Client: How does an antibody grip a site where leucine, valine and tyrosine side chains lie among charged and polar ones? Burying the first group pays, but burying the second costs water contacts. My target is a bacterial DUF433 domain-containing protein.

Target: MSIEIGTQAPPLQLDTDGVVRVGGTRVTLDSVVTAFSNGASAEEIVQQFPTLGLPDVYAVIAYYLGRQEEVERYLDSRREQAARIRADNETKSDQKGIRDRLMARREKGS

Starting Fv: VH: EVQLVESGGGLVQPGGSLRLSCAASGFTSSDYVMHWVRQAPGKGLEWVAYIYALFGVTSYADSVKGRFTISADTSKNTAYLQMNSLRAEDTAVYYCARSGSVTDLALYYWGQGTLVTVSS VL: DIQMTQSPSSLSASVGDRVTITCRASQSISDFLAWYQQKPGKAPKLLIYSADYLKSGVPSRFSGSRSGTDFTLTISSLQPEDFATYYCQQYASFPFTFGQGTKVEIK

Computed backbone of the complex, before any changes:
């Protein structure tokens, strides 16, 4: 029996809130990439996020390293959305117009 | 500006195959969830499939699983729908659509549609 | 799969009337509900996302609301250009599903 070498989909799933998560868990791609970028090993990441499997963490790291620029654009968009939502909630206003302006900027910017 | 242009529709016999294209401009298509939605003549809307090309994630409606394949070519900024084993009930206008933002999956942008007719 | 039951299937109203279209989800979809307008021969157009957020450029006479799994699109004063078919759509779970549509006709 020979080993077939082929392309494998990374262990990532799109949640309907637009968030990409790892290995069928609630752990976000953001969390894994951030921990790795701060110097954590895959083993340390599993210790920090114990619902993750080690093979999935290595696969995500490998995927990120192969597509760093594109994944960073996704992460930047995530950070921008979180900041806009936080600002909107801090006004504690049910002003639909304010939220629409924030969402329009997110759609245009990044 | 965001534009989506579908192409590749036409007349095809039952059991045949057809490949639809969705050429995107004004944005990088692999950064967004791209969808196909179809509408049979005189009928409502039916979601068909999505691709999030950056992450290689896809999903399909049950009515097309195993027969249709969504894919993307990032160098051409184009998404594709390969339709095999076509049936008369696949006759529809096929729309390409894009999510609103990276994390907002409502369908903000739509192409003009391309007609697929499956008839003997 | 989440079924979206939309009512009425059609309605007739006069310019200036208040029009209400309802959509019920077969299970919880949180706020992941969109409303689309489609005119004959044209692609659908997003009006409302996240149940009650108006997309930029959509007239303020359109509004959305949610009560549990029941969702409402309201046109406060119907205009001649509002003749169209309206669809709700859930995007809480794949596969995404649409209501069967409501055709709005002017008397």
């Amino acid at each position: 029996m020979s080993i077939e070498i082929g392309t494998q989909a990374p262990p990532l799933q799109l949640d309907t809130d637009g968030v990409v998560r790892v290995g069928g868990t609630r752990v976000t791609l953001d969390s894994v990439v951030t921990a790795f970028s701060n110097g954590a090993s895959a083993e340390e990441i599993v210790q920090q996020f114990p619902t993750l499997g080690l093979p999935d963490v290595y696969a995500v790291i490998a995927y990120y390293l192969g597509r760093q620029e594109e994944v960073e654009r996704y992460l930047d968009s995530r950070r921008e959305q979180a900041a806009r939502i936080r600002a909107d909630n801090e006004t504690k206003s049910d002003q639909k117009g304010i939220r629409d302006r924030l969402m329009a900027r997110r759609e245009k910017g990044s | 500006e965001v534009q989506l242009v579908e192409s590749g529709g036409g007349l095809v016999q039952p059991g045949g195959s057809l490949r639809l294209s969705c050429a995107a401009s004004g944005f990088t298509s692999s950064d967004y969830v791209m969808h196909w939605v179809r509408q049979a003549p005189g009928k409502g809307l039916e979601w068909v499939a999505y691709i999030y090309a950056l992450f290689g994630v896809t999903s399909y409606a049950d009515s097309v699983k195993g027969r249709f394949t969504i894919s993307a070519d990032t160098s051409k900024n184009t998404a594709y729908l390969q339709m095999n084993s076509l049936r008369a009930e696949d006759t529809a206008v096929y729309y390409c659509a894009r999510s609103g933002s990276v994390t907002d999956l409502a369908l903000y942008y739509w192409g003009q549609g391309t007609l697929v007719t499956v008839s003997s | 799969d989440i079924q979206m039951t939309q009512s009425p299937s059609s309605l007739s109203a006069s310019v200036g009337d208040r029009v209400t279209i309802t959509c019920r989800a077969s299970q919880s979809i949180s706020d992941f509900l969109a409303w689309y307008q489609q005119k004959p021969g044209k692609a659908p157009k997003l009006l409302i996302y996240s149940a009650d957020y108006l997309k930029s450029g959509v007239p303020s006479r359109f509004s959305g609301s949610r009560s549990g799994t029941d969702f409402t699109l309201t046109i406060s004063s119907l205009q001649p250009e509002d003749f169209a078919t309206y669809y709700c759509q859930q995007y809480a779970s794949f596969p995404f599903t649409f209501g069967q549509g409501t055709k709005v006709e002017i008397k």

Consultant: Every structure and every gain, loss or tie in binding here is computed, not measured. Numbering is sequential along each chain. Binder residues carry VH or VL, and the rest are the target's. The incumbent is the best design so far.

Client: VL F32 packs on D17, while VL Y53 has no steady contact. True or false: VL F32W with VL Y53L changes binding very little.

Consultant: True, as predicted, so the start remains the incumbent. The tryptophan reaches T16 as well as D17 and the leucine stays free, but VH T103 loses R78. The changes may offset each other.

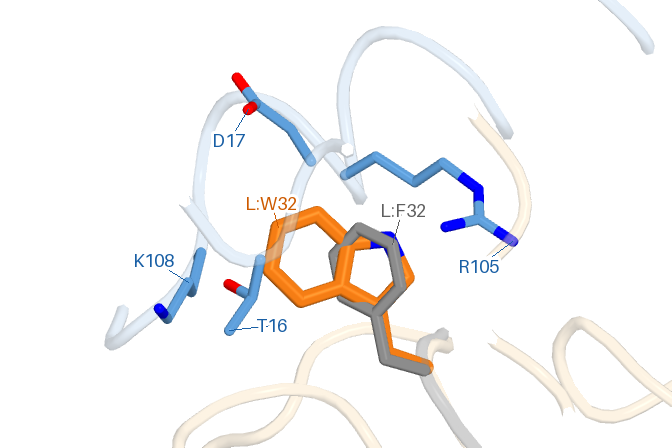
VL F32W near T16 and D17, with the old binder laid onto the new pose; close-ups show old side chains gray, new ones orange and target residues blue. These views use one predicted model apiece and draw its polar contacts as dashes; some don't hold up in repeat predictions, and the text doesn't count them.

Client: VH F55 packs on L12, V20, L29, Y63 and Y74, VH V57 grazes L12 and L14, and VH G100 holds nothing. Do VH F55S, V57D and G100L together favour or disfavour binding?

Consultant: They strongly disfavour predicted binding, and no reliable pose emerges. Serine and aspartate probably make poor cover for this hydrophobic patch.

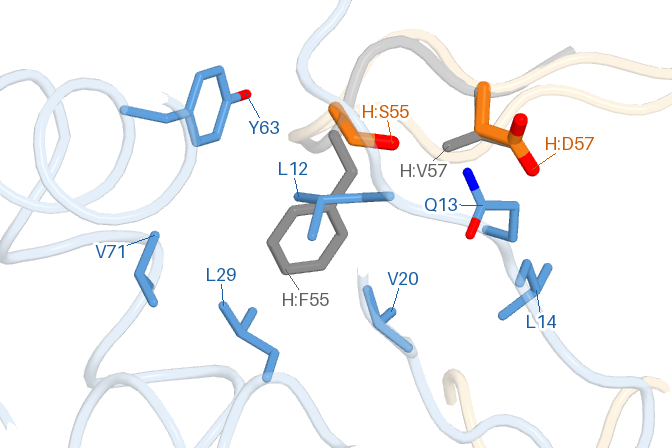
VH F55S and V57D, laid onto the earlier pose, near L12, L14, V20 and Y63.

Client: VH Y52 rests on L14 and V20. Would VH Y52A, with G100K at the contact-free VH position, bind any differently?

Consultant: Yes, far more weakly by prediction, with the placement uncertain. Alanine may leave a gap where the ring sits, though the lysine could also contribute.

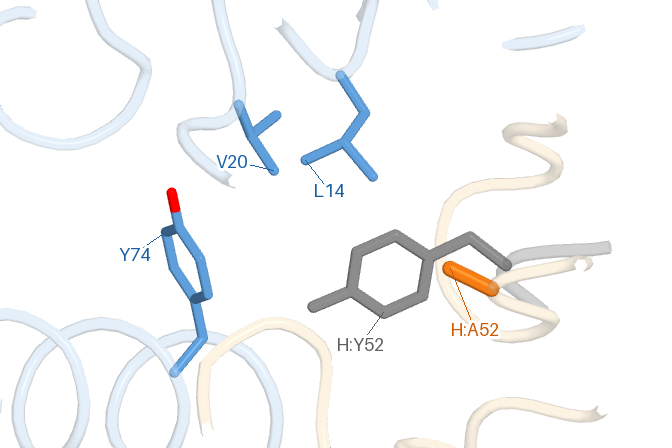
VH Y52A with L14, V20 and Y74.

Client: If VH Y52L replaces that ring, and VH S101D a serine with no steady contact, is the complex more or less stable?

Consultant: Less stable in the model, and the pose is doubtful. Hydrophobicity alone may not replace a flat ring, but the added charge is another suspect.

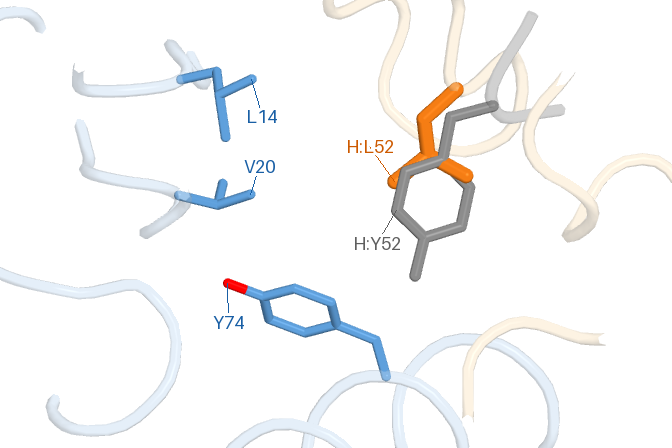
VH Y52L with L14, V20 and Y74.

Client: How does VH F55L with VH G100Y fare, replacing the phenylalanine on the hydrophobic patch and the contact-free glycine?

Consultant: Far better in prediction, and it becomes the incumbent. The pose shifts: VH L55 packs on E70, V71 and Y74 and makes backbone hydrogen bonds to Y63 and R67. VH Y100 packs on E107 and K108, bonding to the E107 backbone. VH Y50 gains a bond to the L14 backbone, while losses include the salt bridge from VH D31 to R73. Leucine may let CDR-H2 settle better against the helices, but neither mutation is tested alone.

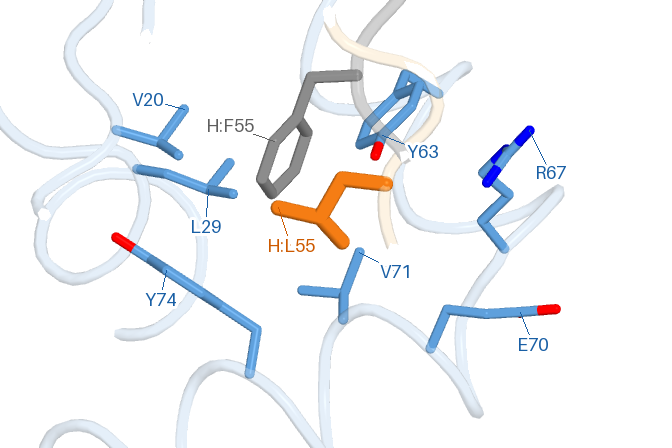
VH F55L amid Y63, R67, E70, V71 and Y74.

Client: VH L54 now packs on E70 and Y74, with a backbone bond to R67, and VL S50 is free. If I introduce VH L54F and VL S50M, does binding go down?

Consultant: Yes, predicted binding drops sharply. The phenylalanine lies on R73 and Y74 without the R67 bond, and the methionine finds no partner. VH Y100 loses K108 and VH L105 loses L14. The bulkier ring plausibly pushes the binder out of position.

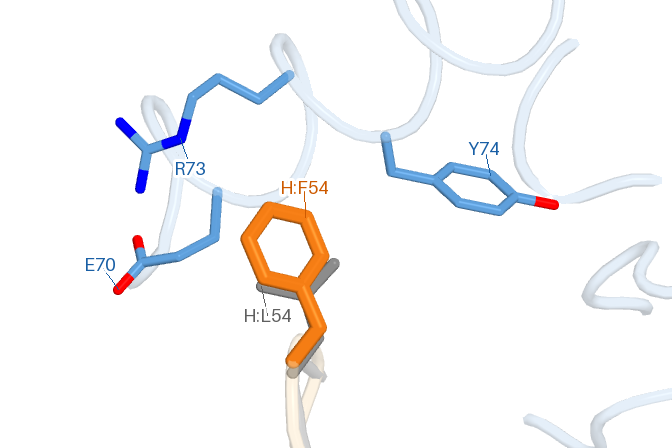
VH L54F beside E70, R73 and Y74.

Client: VL Y53 is free and VL F94 only brushes L14. True or false: VL Y53R with VL F94L changes binding very little.

Consultant: True in the model, so the incumbent stays. Neither new residue makes steady contact. The pose shifts, trading contacts: VH V102 gains G18, for example, while VH L105 loses L14 and T16. These two VL side chains seem to contribute little.

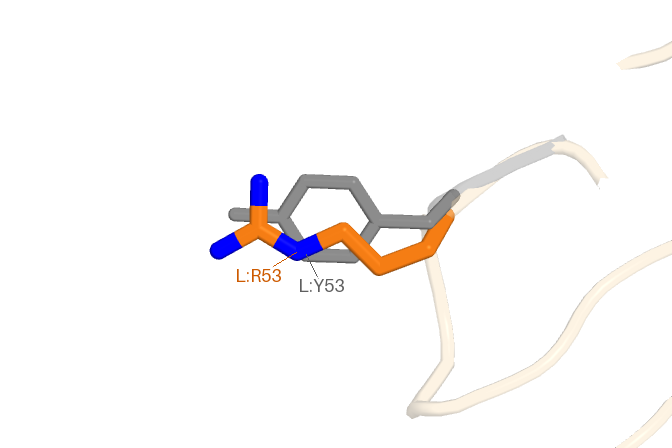
VL Y53R, with the old binder laid onto the new pose and no target residue close enough to draw.

Client: VH Y52 now covers L14, V20 and Y74, and VH T58 skims L12. Do VH Y52W and T58E favour or disfavour binding?

Consultant: They heavily disfavour it in prediction, leaving no trustworthy pose. Tryptophan may be too large here, or glutamate unwelcome near L12.

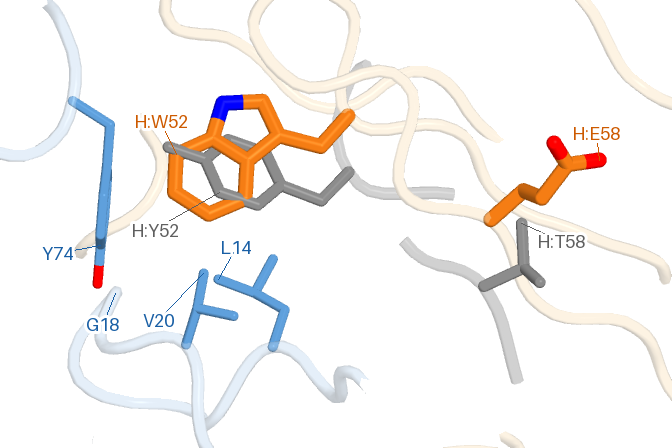
VH Y52W and T58E, with L14, G18, V20 and Y74.

Client: VH Y100 holds E107 and K108, and VL S93 lightly touches T16. Would VH Y100N with VL S93E bind any differently?

Consultant: Yes, more strongly by prediction, making it the incumbent. The asparagine has no steady contact, the glutamate only grazes T16, and a shift brings VH V102 onto G18. The contacts hardly explain the gain, but the hold on the target's tail appears dispensable.

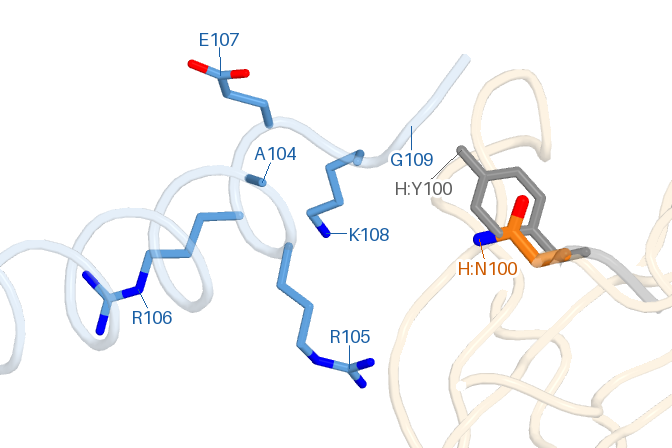
VH Y100N near R105, E107 and K108.

Client: If VH Y52R replaces the ring on L14, V20 and Y74, and VH N100Y replaces the free asparagine, is the complex more or less stable?

Consultant: Much less stable, as computed, with no dependable pose. Tyrosine at VH 100 is tolerated in an earlier incumbent, so suspicion falls on putting arginine's charge against hydrophobic residues.

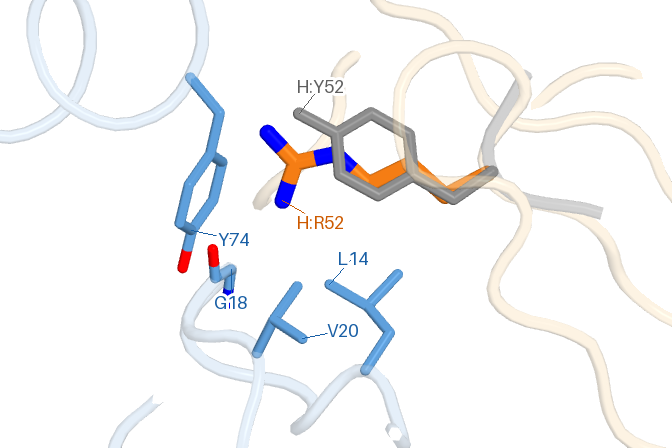
VH Y52R, laid onto the earlier pose, with L14, G18, V20 and Y74.

Client: How does that same VH Y52R fare with VH S30D and VL F32K? The serine is free, and the phenylalanine just brushes T16.

Consultant: Worse than the incumbent in prediction. VH D30 forms a salt bridge with R73, and VL K32 forms one with D17 while bonding to the T16 backbone. VH R52 keeps L14 and Y74 and bonds to the G18 backbone, but loses V20. VH L54 and V102 lose packing too. The new polar contacts apparently cannot repay those losses.

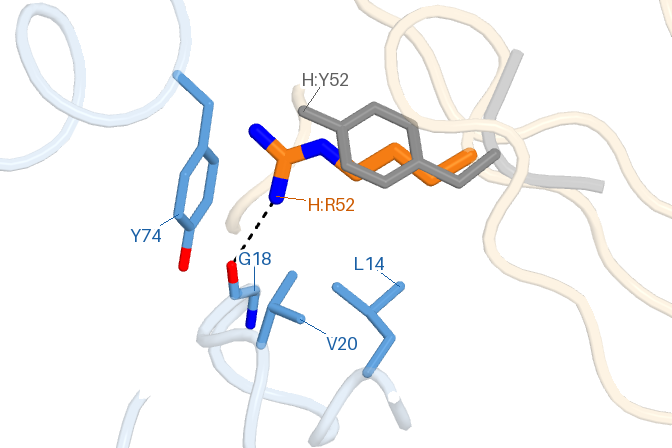
VH Y52R among L14, G18, V20 and Y74.

Client: VH G56 grazes R67, while VL Y53 and VL L54 are free. If I introduce VH G56D, VL Y53M and VL L54S, does binding go down?

Consultant: Yes, steeply, in the model. None of the new residues makes steady contact, and VH L54 and L55 both lose their backbone bonds to R67. Glycine may permit a loop shape that aspartate disrupts.

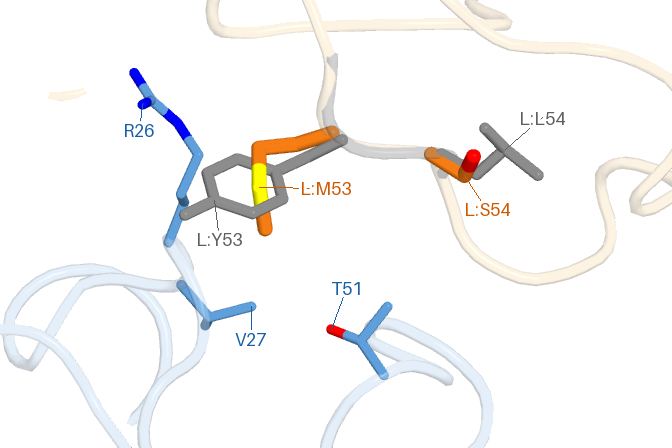
VL Y53M and L54S, with the old binder laid onto the new pose, near R26, V27 and T51.

Client: VH V102 packs on L14 and G18, VL F32 brushes T16, and VL L54 is free. True or false: VH V102R, VL F32M and VL L54H together change binding very little.

Consultant: False; predicted binding improves, and this becomes the incumbent. VH R102 keeps the valine's contacts, adds Y74 and R78, and hydrogen-bonds to G18, S77 and Q81. Its long stem can pack while its tip finds polar partners, apparently outweighing the like charge of R78. The VL changes add no contacts, so arginine is the likeliest cause, though it is not isolated.

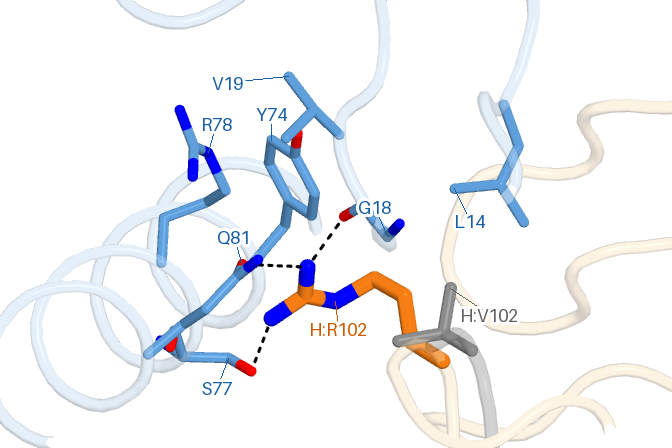
VH V102R among L14, G18, Y74, S77, R78 and Q81.

Client: VH L55 bonds to Y63 and R67 and packs on Y63, E70, V71 and Y74, while VH V57 lies on L12 and Q13. Do VH L55V and V57T favour or disfavour binding?

Consultant: They greatly disfavour predicted binding, and the pose is unresolved. Valine may be too short, and threonine makes the contact with L12 more polar.

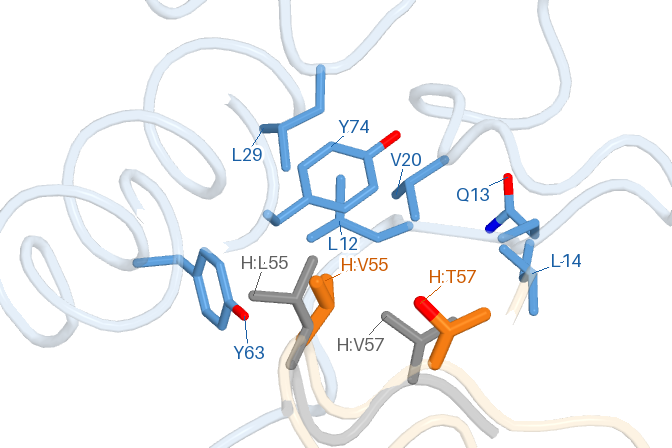
VH L55V and V57T, laid onto the earlier pose, near L12, Q13, Y63 and Y74.

Client: VH Y52 still covers L14, V20 and Y74. VH L54 bonds to R67 and packs on E70, R73 and Y74, and VH N100 is free. Would VH Y52I, L54A and N100Y bind any differently?

Consultant: Yes, far more weakly in prediction, without a credible pose. Shrinking two side chains around Y74 probably removes too much packing.

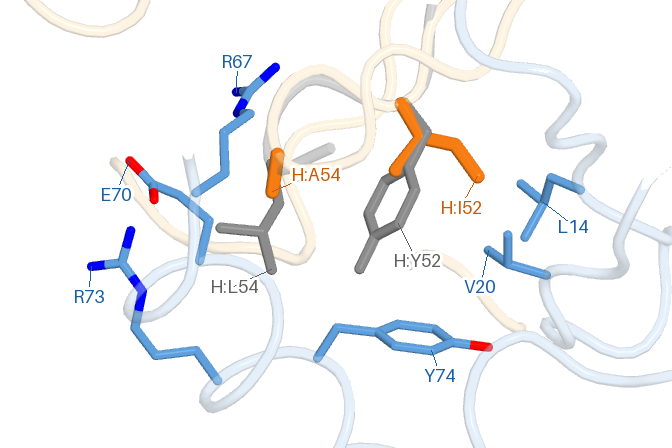
VH L54A and Y52I, laid onto the earlier pose, near L14, V20, E70 and Y74.

Client: VH L54 and L55 hold the helices around Y74, and VL A92 makes a backbone bond to T16. With VH L54R, VH L55S and VL A92L, is the complex more or less stable?

Consultant: Far less stable, as modelled, and its geometry is uncertain. Arginine may be repelled by R73, serine offers little packing, and leucine could crowd T16.

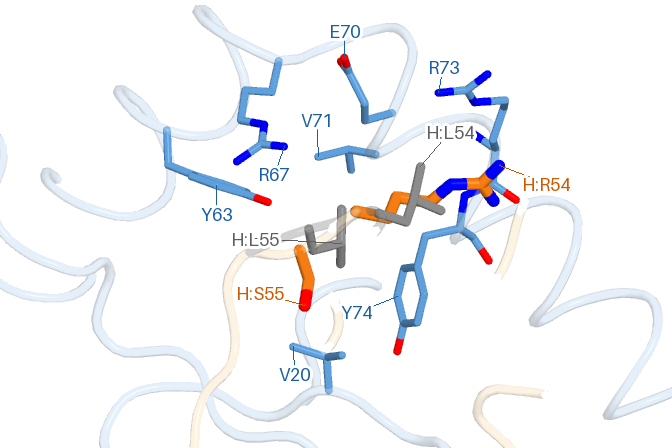
VH L55S and L54R, laid onto the earlier pose, near Y63, R67, E70, R73 and Y74.

Client: Which design comes out best?

Consultant: The incumbent carrying VH F55L, G100N and V102R with VL F32M, L54H and S93E. Its predicted binding is far better than the start's, and its modelled interface is confident.

Final Fv: VH: EVQLVESGGGLVQPGGSLRLSCAASGFTSSDYVMHWVRQAPGKGLEWVAYIYALLGVTSYADSVKGRFTISADTSKNTAYLQMNSLRAEDTAVYYCARSNSRTDLALYYWGQGTLVTVSS VL: DIQMTQSPSSLSASVGDRVTITCRASQSISDMLAWYQQKPGKAPKLLIYSADYHKSGVPSRFSGSRSGTDFTLTISSLQPEDFATYYCQQYAEFPFTFGQGTKVEIK

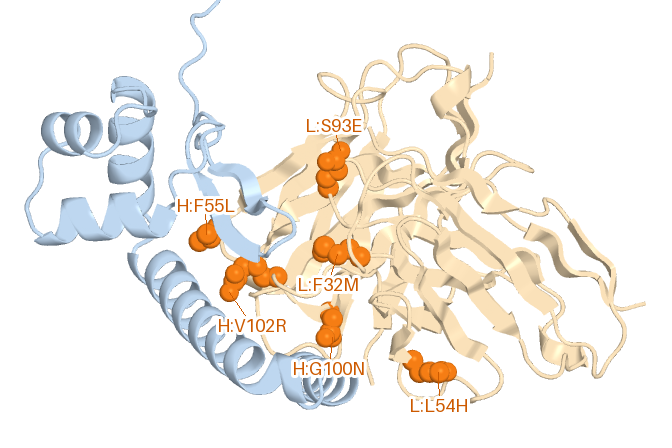
The whole final complex, target pale blue and binder pale orange, with side chains that differ from the start as orange spheres.

Client: What does this target want from a binder?

Consultant: The predictions favour a closely fitted CDR-H2: tyrosine at VH 52 over L14, V20 and Y74, leucines at VH 54 and 55 with backbone bonds to R67, glycine at VH 56 and valine at VH 57. They also favour arginine at VH 102, reaching S77 and Q81. VH Y50 and VL A92 add hydrogen bonds at L14 and T16, while VL 32 and 53 tolerate varied side chains.

Every variant replacing VH Y52 or either leucine is predicted to bind worse, though always with other mutations present. Avoid shrinking, enlarging or charging those side chains, and avoid trading their packing for peripheral salt bridges.